User: The target is a peptide carrier protein from Streptomyces: MSDDEPTSTVDTTAVLLGIWQQLFRDQQVGLEDDFFDLGGHSLLATRVISQVRAALGKRVMFKDITECRTIALLSARIDEKR

The starting nanobody, numbered sequentially, is: QGQLVESGGGLVQPGGSLRLSCADAGSTDKLILKAWYRQAPGKERELVARIVGSGDIWYADFVKGRFTISRDNAKSTLYLQMNSLKPEDTAMYYCARLDLVDRVLYWYWGQGTRVTVSA

Folding the sequences together gives this model.
Amino acid sequence: MSDDEPTSTVDTTAVLLGIWQQLFRDQQVGLEDDFFDLGGHSLLATRVISQVRAALGKRVMFKDITECRTIALLSARIDEKR
Amino acid sequence: QGQLVESGGGLVQPGGSLRLSCADAGSTDKLILKAWYRQAPGKERELVARIVGSGDIWYADFVKGRFTISRDNAKSTLYLQMNSLKPEDTAMYYCARLDLVDRVLYWYWGQGTRVTVSA
């Protein structure tokens, strides 16, 4: 109850999947695909930050994306945030 | 389609309560979240509270325990119980729903219901 290690929820992962699919329309995006290998860059990262804040209320920093480069990793990072 | 219709807004004194309702005529098994947003005059729209599909709830810091979001899935209705209202809560309140369909995000918005908190 509340003191367990953070894990990503299916819902956060679904939001990120939707965002990634919008950003990388010509590609099938998997949960372990590296954002930058897919063609991500700072402008697209800004769009990720904006959409996560709009949908989930969470503030994602650019460094979160560079450190948590996959949907799976970033979802877990987001779920740790207040 | 997916029409969202808010109700329950009005004029209330500081410290008062209001319960907002959002009837969502559309339905989908691809629901990502339902949420309440607000926009005060001269300010940007901001997220107040949301429920994701699994039931997890998030509140903005300014809520400070005063508001409670809930849903009645059988009636397809989203609620926002607002207690201890302050003048700063004066805004147009919008109901929203986000779906993921065929890997595309779809946002649906209501027309808003006005909440005015003044002495």

All structures and binding effects here are computed predictions that only experiments could confirm.

What does K30->N in the nanobody's CDR1 do?

Model: Predicted affinity falls sharply. K30 has no stable contact with the target, yet the mutant cannot be placed reliably, so the contacts do not explain the loss.

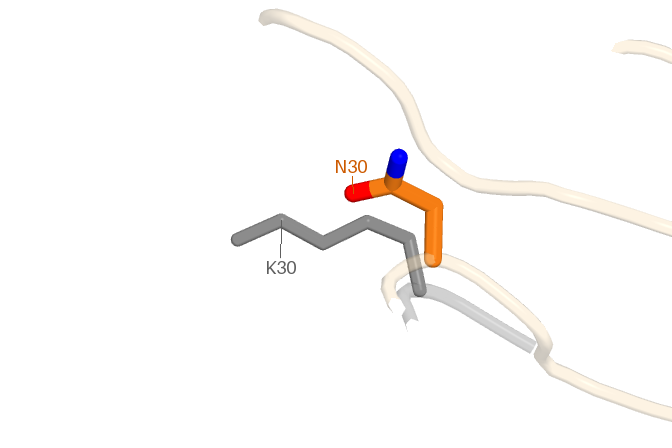
K30->N, with no target residue near enough to draw; close-ups show old side chains in gray, new ones in orange and target residues in blue. Here and below, any dashes link polar atoms that lie close in one sampled model; some don't hold up in repeat predictions, and the text doesn't count them.

User: What about S54->V in CDR2?

Model: This is expected to reduce affinity greatly. S54 hydrogen-bonds to target D11 through both backbone and side chain, whereas the mutant has no dependable binding mode. Valine lacks a hydroxyl and probably leaves that carboxylate short of a partner.

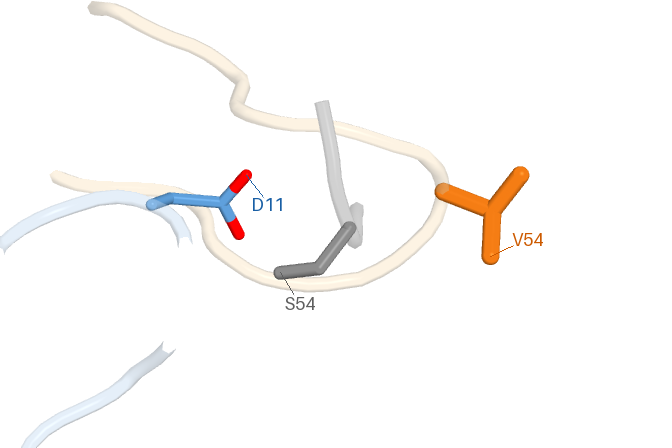
S54->V beside target D11.

User: And V52->A, in the same loop?

Model: Predicted affinity falls steeply. V52 rests against target D11, and with alanine the nanobody's placement becomes uncertain. A lone methyl group may be too small to fill the space.

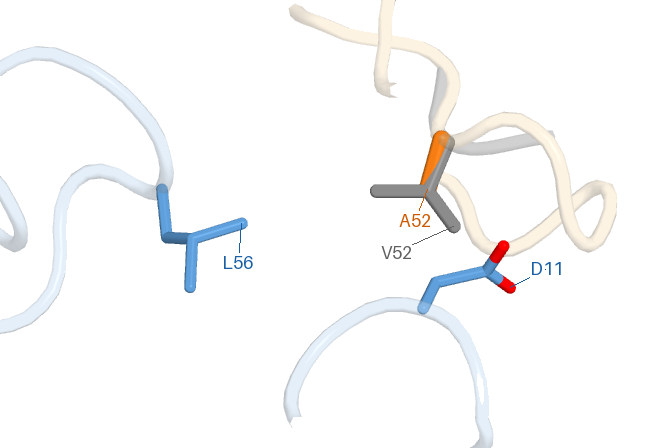
V52->A with target D11 and L56.

User: How does R103->Y in CDR3 fare?

Model: It is expected to reduce affinity. R103 lies against target Q21 and hydrogen-bonds to it. The mutant's contacts are uncertain, but a rigid ring may fit there less well than a flexible chain.

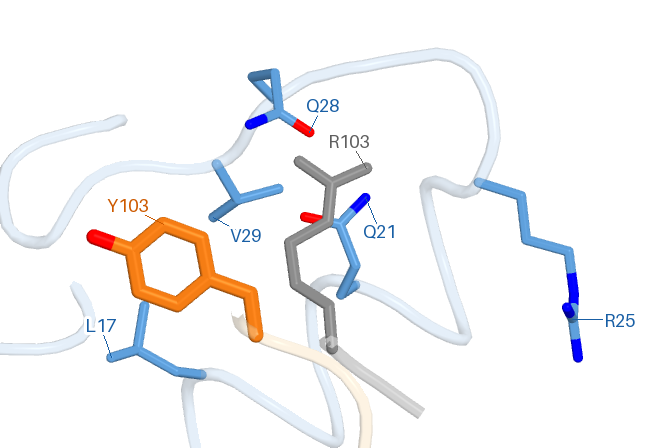
R103->Y among target L17, Q21, R25, Q28 and V29.

User: What happens with L105->K nearby?

Model: Predicted affinity falls. L105 covers target G18, and the mutant has no clear docking position. Glycine leaves a shallow patch on the helix that probably suits a nonpolar group better than a charge.

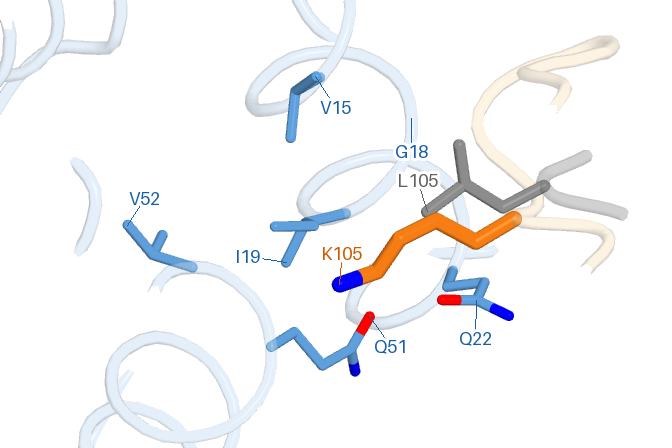
L105->K near target V15, G18, I19 and Q22.

User: Suppose V52->L and R103->L come together?

Model: Predicted affinity holds about level, so the starting design remains the current lead. The leucines keep the packing against target D11 and Q21, respectively, although the hydrogen bond to Q21 disappears. That bond may be dispensable, or one mutation may offset the other.

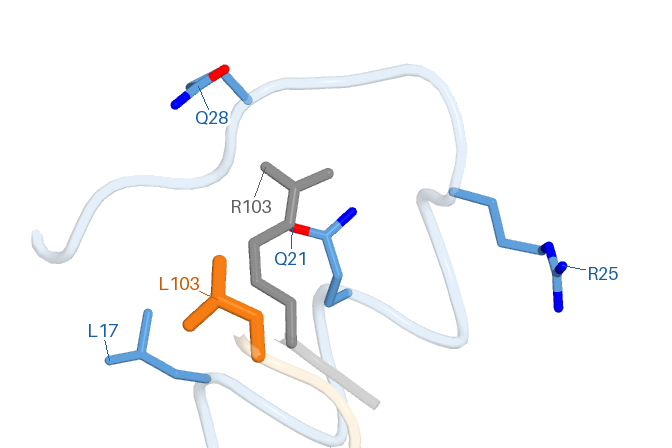
R103->L with target L17, Q21, R25 and Q28.

User: What does G53->R do in CDR2?

Model: Predicted affinity rises, and this mutant becomes the current lead. The backbone of G53 hydrogen-bonds to target D11, which R53 only grazes, but binder R103 gains packing against target Q28. The benefit may therefore be indirect, through a small shift in how the nanobody sits.

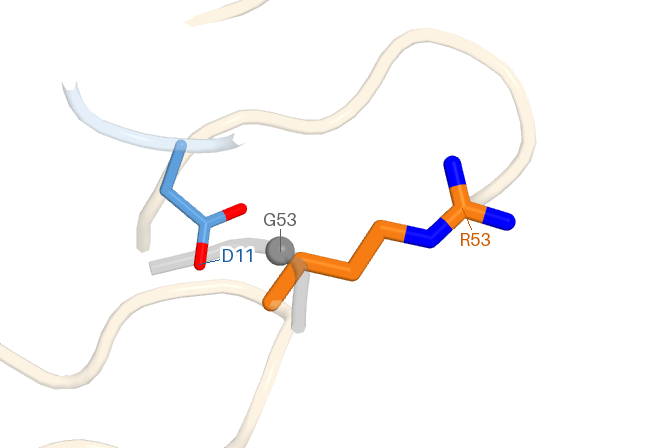
G53->R beside target D11.

User: And L100->F in CDR3?

Model: The mutation is expected to reduce affinity severely. In the current lead, L100 nestles against target A14. The mutant yields no trustworthy complex, perhaps because the ring is too bulky to lie against that helix.

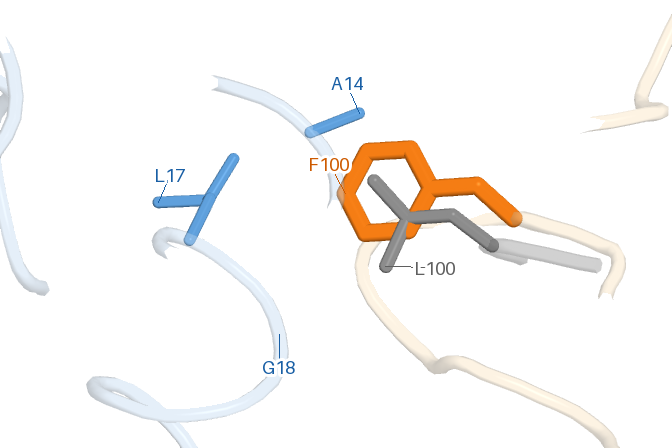
L100->F with target A14, L17 and G18.

User: How about S54->D?

Model: Predicted affinity falls a long way. Serine donates a hydrogen bond to target D11, while aspartate would set one negative charge against another. That repulsion plausibly explains why no convincing arrangement emerges.

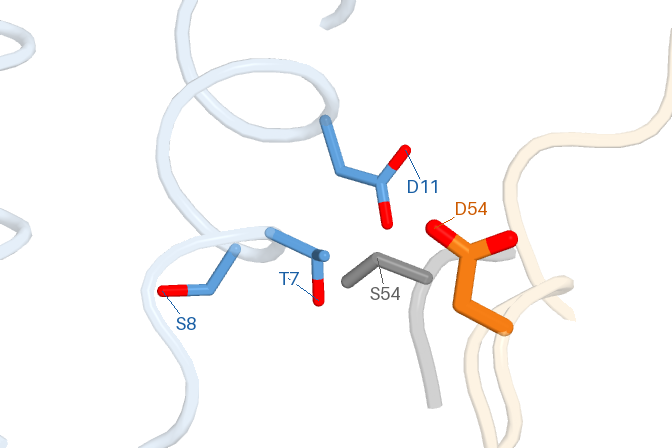
S54->D near target T7, S8 and D11.

User: What follows from D56->L, also in CDR2?

Model: A large fall in predicted affinity follows, and the binding mode becomes unclear. D56 only brushes target S8, which hardly accounts for the effect; it might instead support the shape of its own loop.

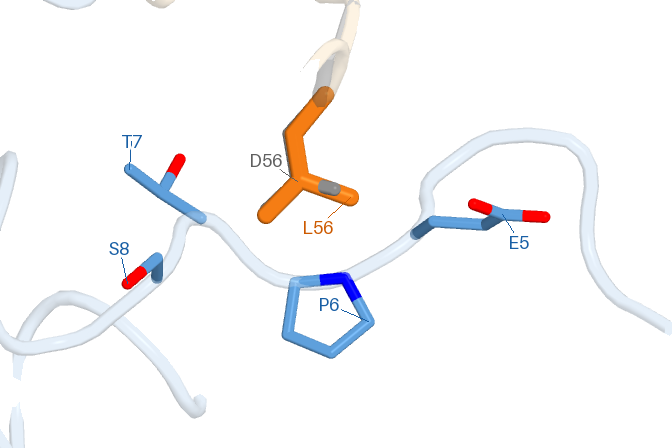
D56->L alongside target E5, P6, T7 and S8.

User: What about R50->G, at the start of that loop?

Model: It is expected to reduce affinity strongly. R50 presses against target L56 and hydrogen-bonds to its backbone, despite the positive charge of target K58 nearby. Glycine has no side chain to do either job, and the mutant's position is poorly defined.

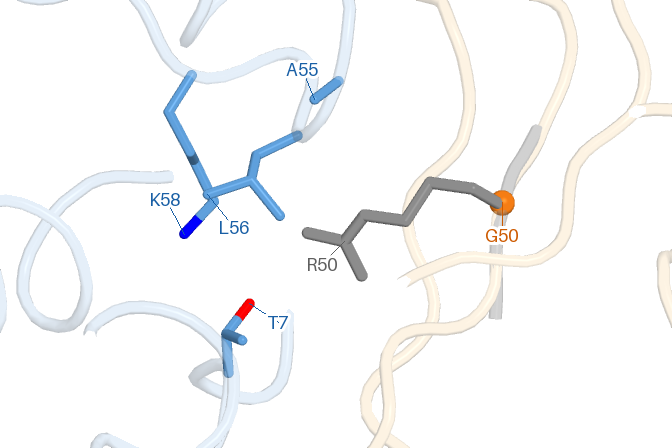
R50->G with target T7, A55, L56 and K58.

User: How does L100->V compare with the current lead?

Model: Predicted affinity falls heavily, and leucine's contact with target A14 gives way to an uncertain interface. Valine may be too short to reach. Together with the phenylalanine result, this suggests that shape matters beyond simple hydrophobicity.

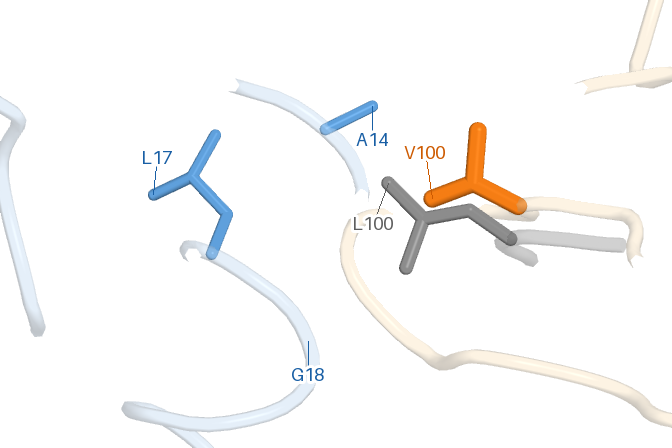
L100->V facing target A14, L17 and G18.

User: And W58->Y in CDR2?

Model: This is expected to reduce affinity substantially. W58 lies across target loop residues G57 and K58, whereas the mutant cannot be positioned with confidence. Tyrosine is still aromatic, but its single ring probably covers too little.

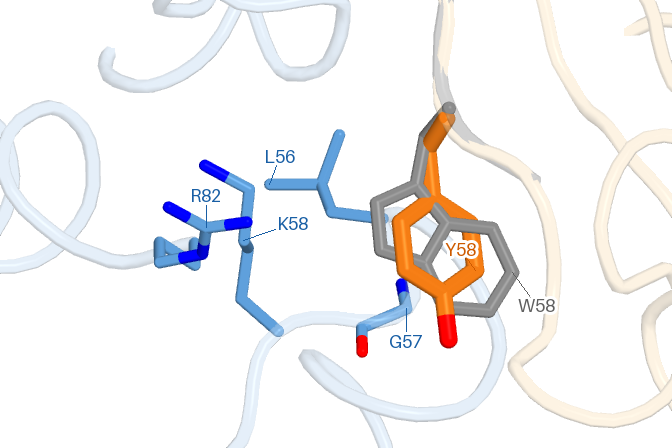
W58->Y near target L56, G57, K58 and R82.

User: What does K34->I in CDR1 do?

Model: It is expected to enhance affinity, and it joins R53 in the current lead. Neither lysine nor isoleucine makes a lasting target contact here, but binder framework residue D61 gains a salt bridge to target R82. Isoleucine may improve the nanobody's own packing, though the contacts do not establish this.

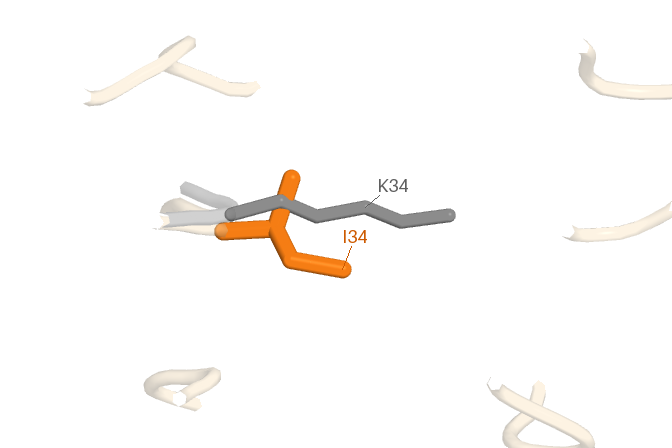
K34->I, with no target residue within drawing range.

User: What about V52->M together with S54->H?

Model: Predicted affinity rises, so both mutations enter the current lead. M52 keeps valine's contact with target D11 and also reaches target L56. H54 preserves serine's hydrogen bonds to D11 and its contact with target T7, while adding packing against D11. Binder framework residue L47 also regains contact with L56. The larger side chains seem to fill the site without sacrificing polar bonds, but this mutant cannot separate their contributions.

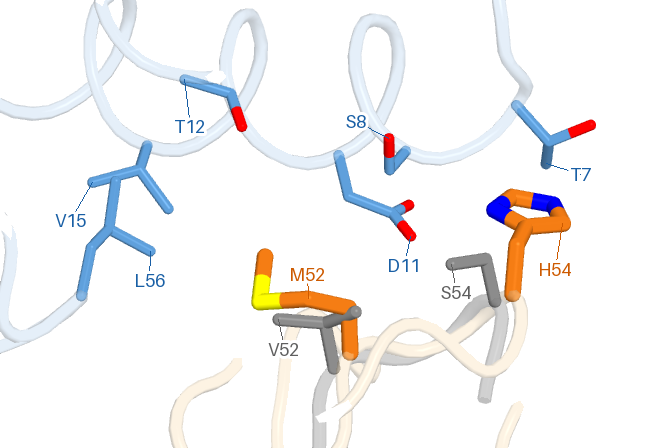
V52->M and S54->H among target T7, S8, D11, T12, V15 and L56.

User: And R50->I paired with W58->S?

Model: Together they are expected to reduce affinity drastically, and no reliable complex is predicted. Isoleucine cannot replace arginine's hydrogen bond to the backbone of target L56, and serine offers little of tryptophan's surface to target G57 and K58. Either loss could be responsible.

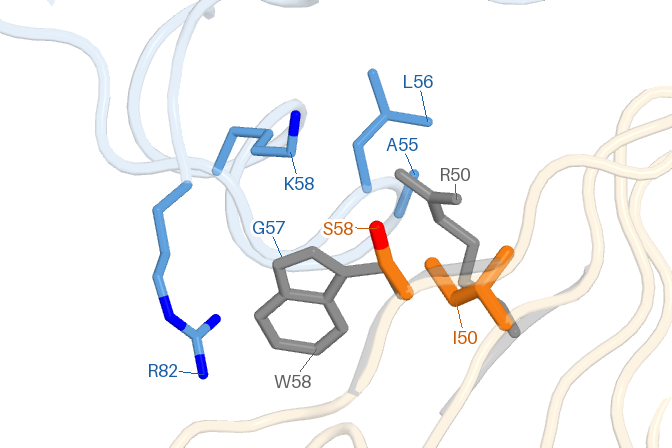
R50->I and W58->S with target A55, L56, G57, K58 and R82.

User: How does W58->L fare alone?

Model: Predicted affinity falls sharply, with no well-defined contacts replacing those to target G57 and K58. Since neither leucine nor tyrosine substitutes, this loop appears to favor tryptophan's broad, flat face.

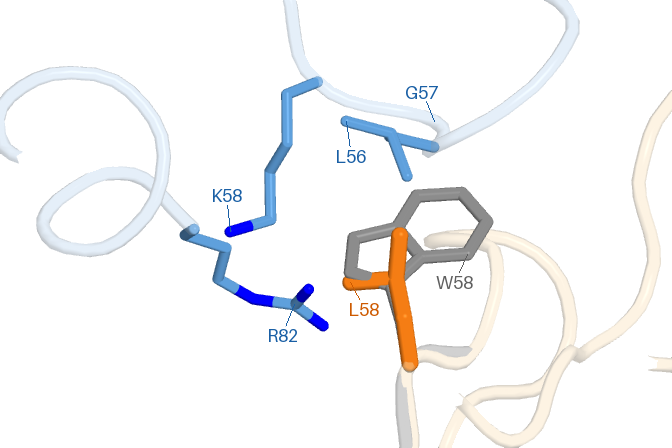
W58->L beside target L56, G57, K58 and R82.

User: What happens with D29->S in CDR1 plus H54->S?

Model: The pair is expected to reduce affinity. Position 29 has no persistent target contact either way. S54 retains the hydrogen bonds to target D11 but loses histidine's packing there, and binder L47 loses contact with target L56. This fits a useful role for histidine, although D29->S may contribute.

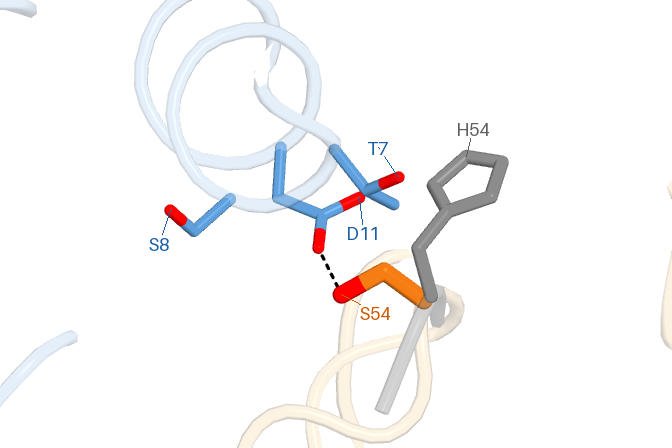
H54->S with target T7, S8 and D11.

User: And L100->R with R103->Q?

Model: Predicted affinity falls greatly. R100 still meets target A14, as leucine does. In the current lead, R103 lies along target L17, Q21 and Q28 and hydrogen-bonds to Q21 and the V29 backbone, while the shorter Q103 merely skims L17, G18, Q21 and V29. Losing that network probably hurts, but so may the new charge at position 100.

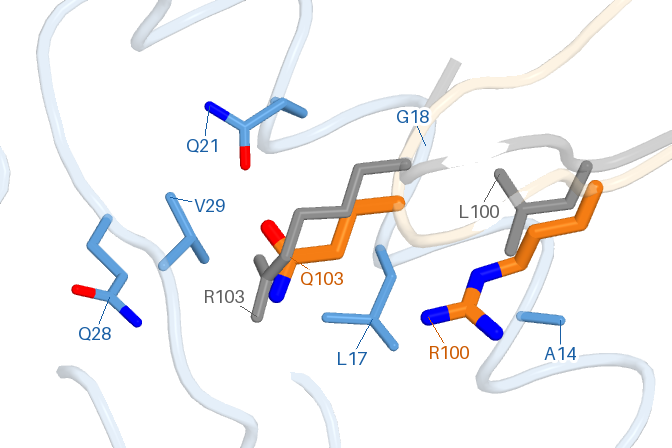
L100->R and R103->Q among target A14, L17, G18, Q21, Q28 and V29.

User: Which design ranks best overall?

Model: The current lead does, carrying K34->I, V52->M, G53->R and S54->H. Its interface is confidently modelled, and its predicted affinity is far above that of the starting design.

Its sequence is: QGQLVESGGGLVQPGGSLRLSCADAGSTDKLILIAWYRQAPGKERELVARIMRHGDIWYADFVKGRFTISRDNAKSTLYLQMNSLKPEDTAMYYCARLDLVDRVLYWYWGQGTRVTVSA

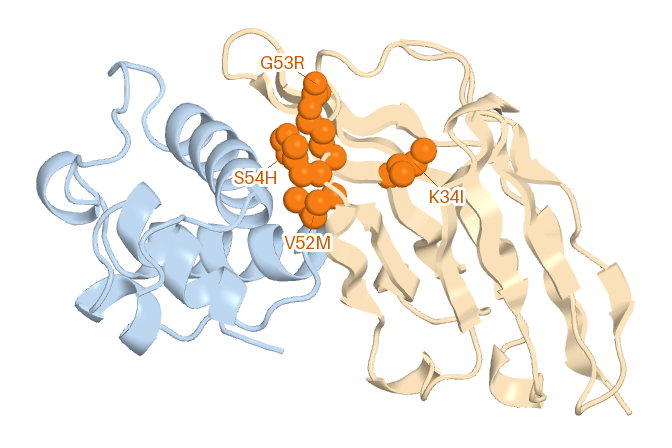
The whole final complex, with the target pale blue, the nanobody pale orange and side chains that differ from the start as orange spheres.

User: What does this target want from a binder?

Model: The predictions favor surrounding target D11 with packing and hydrogen-bond donors, best supplied here by binder M52 and H54 together. Along the target's L56 to K58 stretch, they favor binder R50 for a hydrogen bond to the backbone and W58 for a broad aromatic surface. The small helix residues A14 and G18 of the target suit leucines at binder positions 100 and 105. Binder R103 provides a long polar reach to target Q21 and V29, although leucine is tolerated there in an earlier pairing. Binder I34 and R53 are also favored, apparently for indirect reasons.

On the binder, the predictions argue against valine or a negative charge at 54, smaller side chains at 50, 52 or 58, reshaping L100, tyrosine at 103 and lysine at 105. They also favor keeping K30 and D56, so a residue with little direct contact is not necessarily free to change.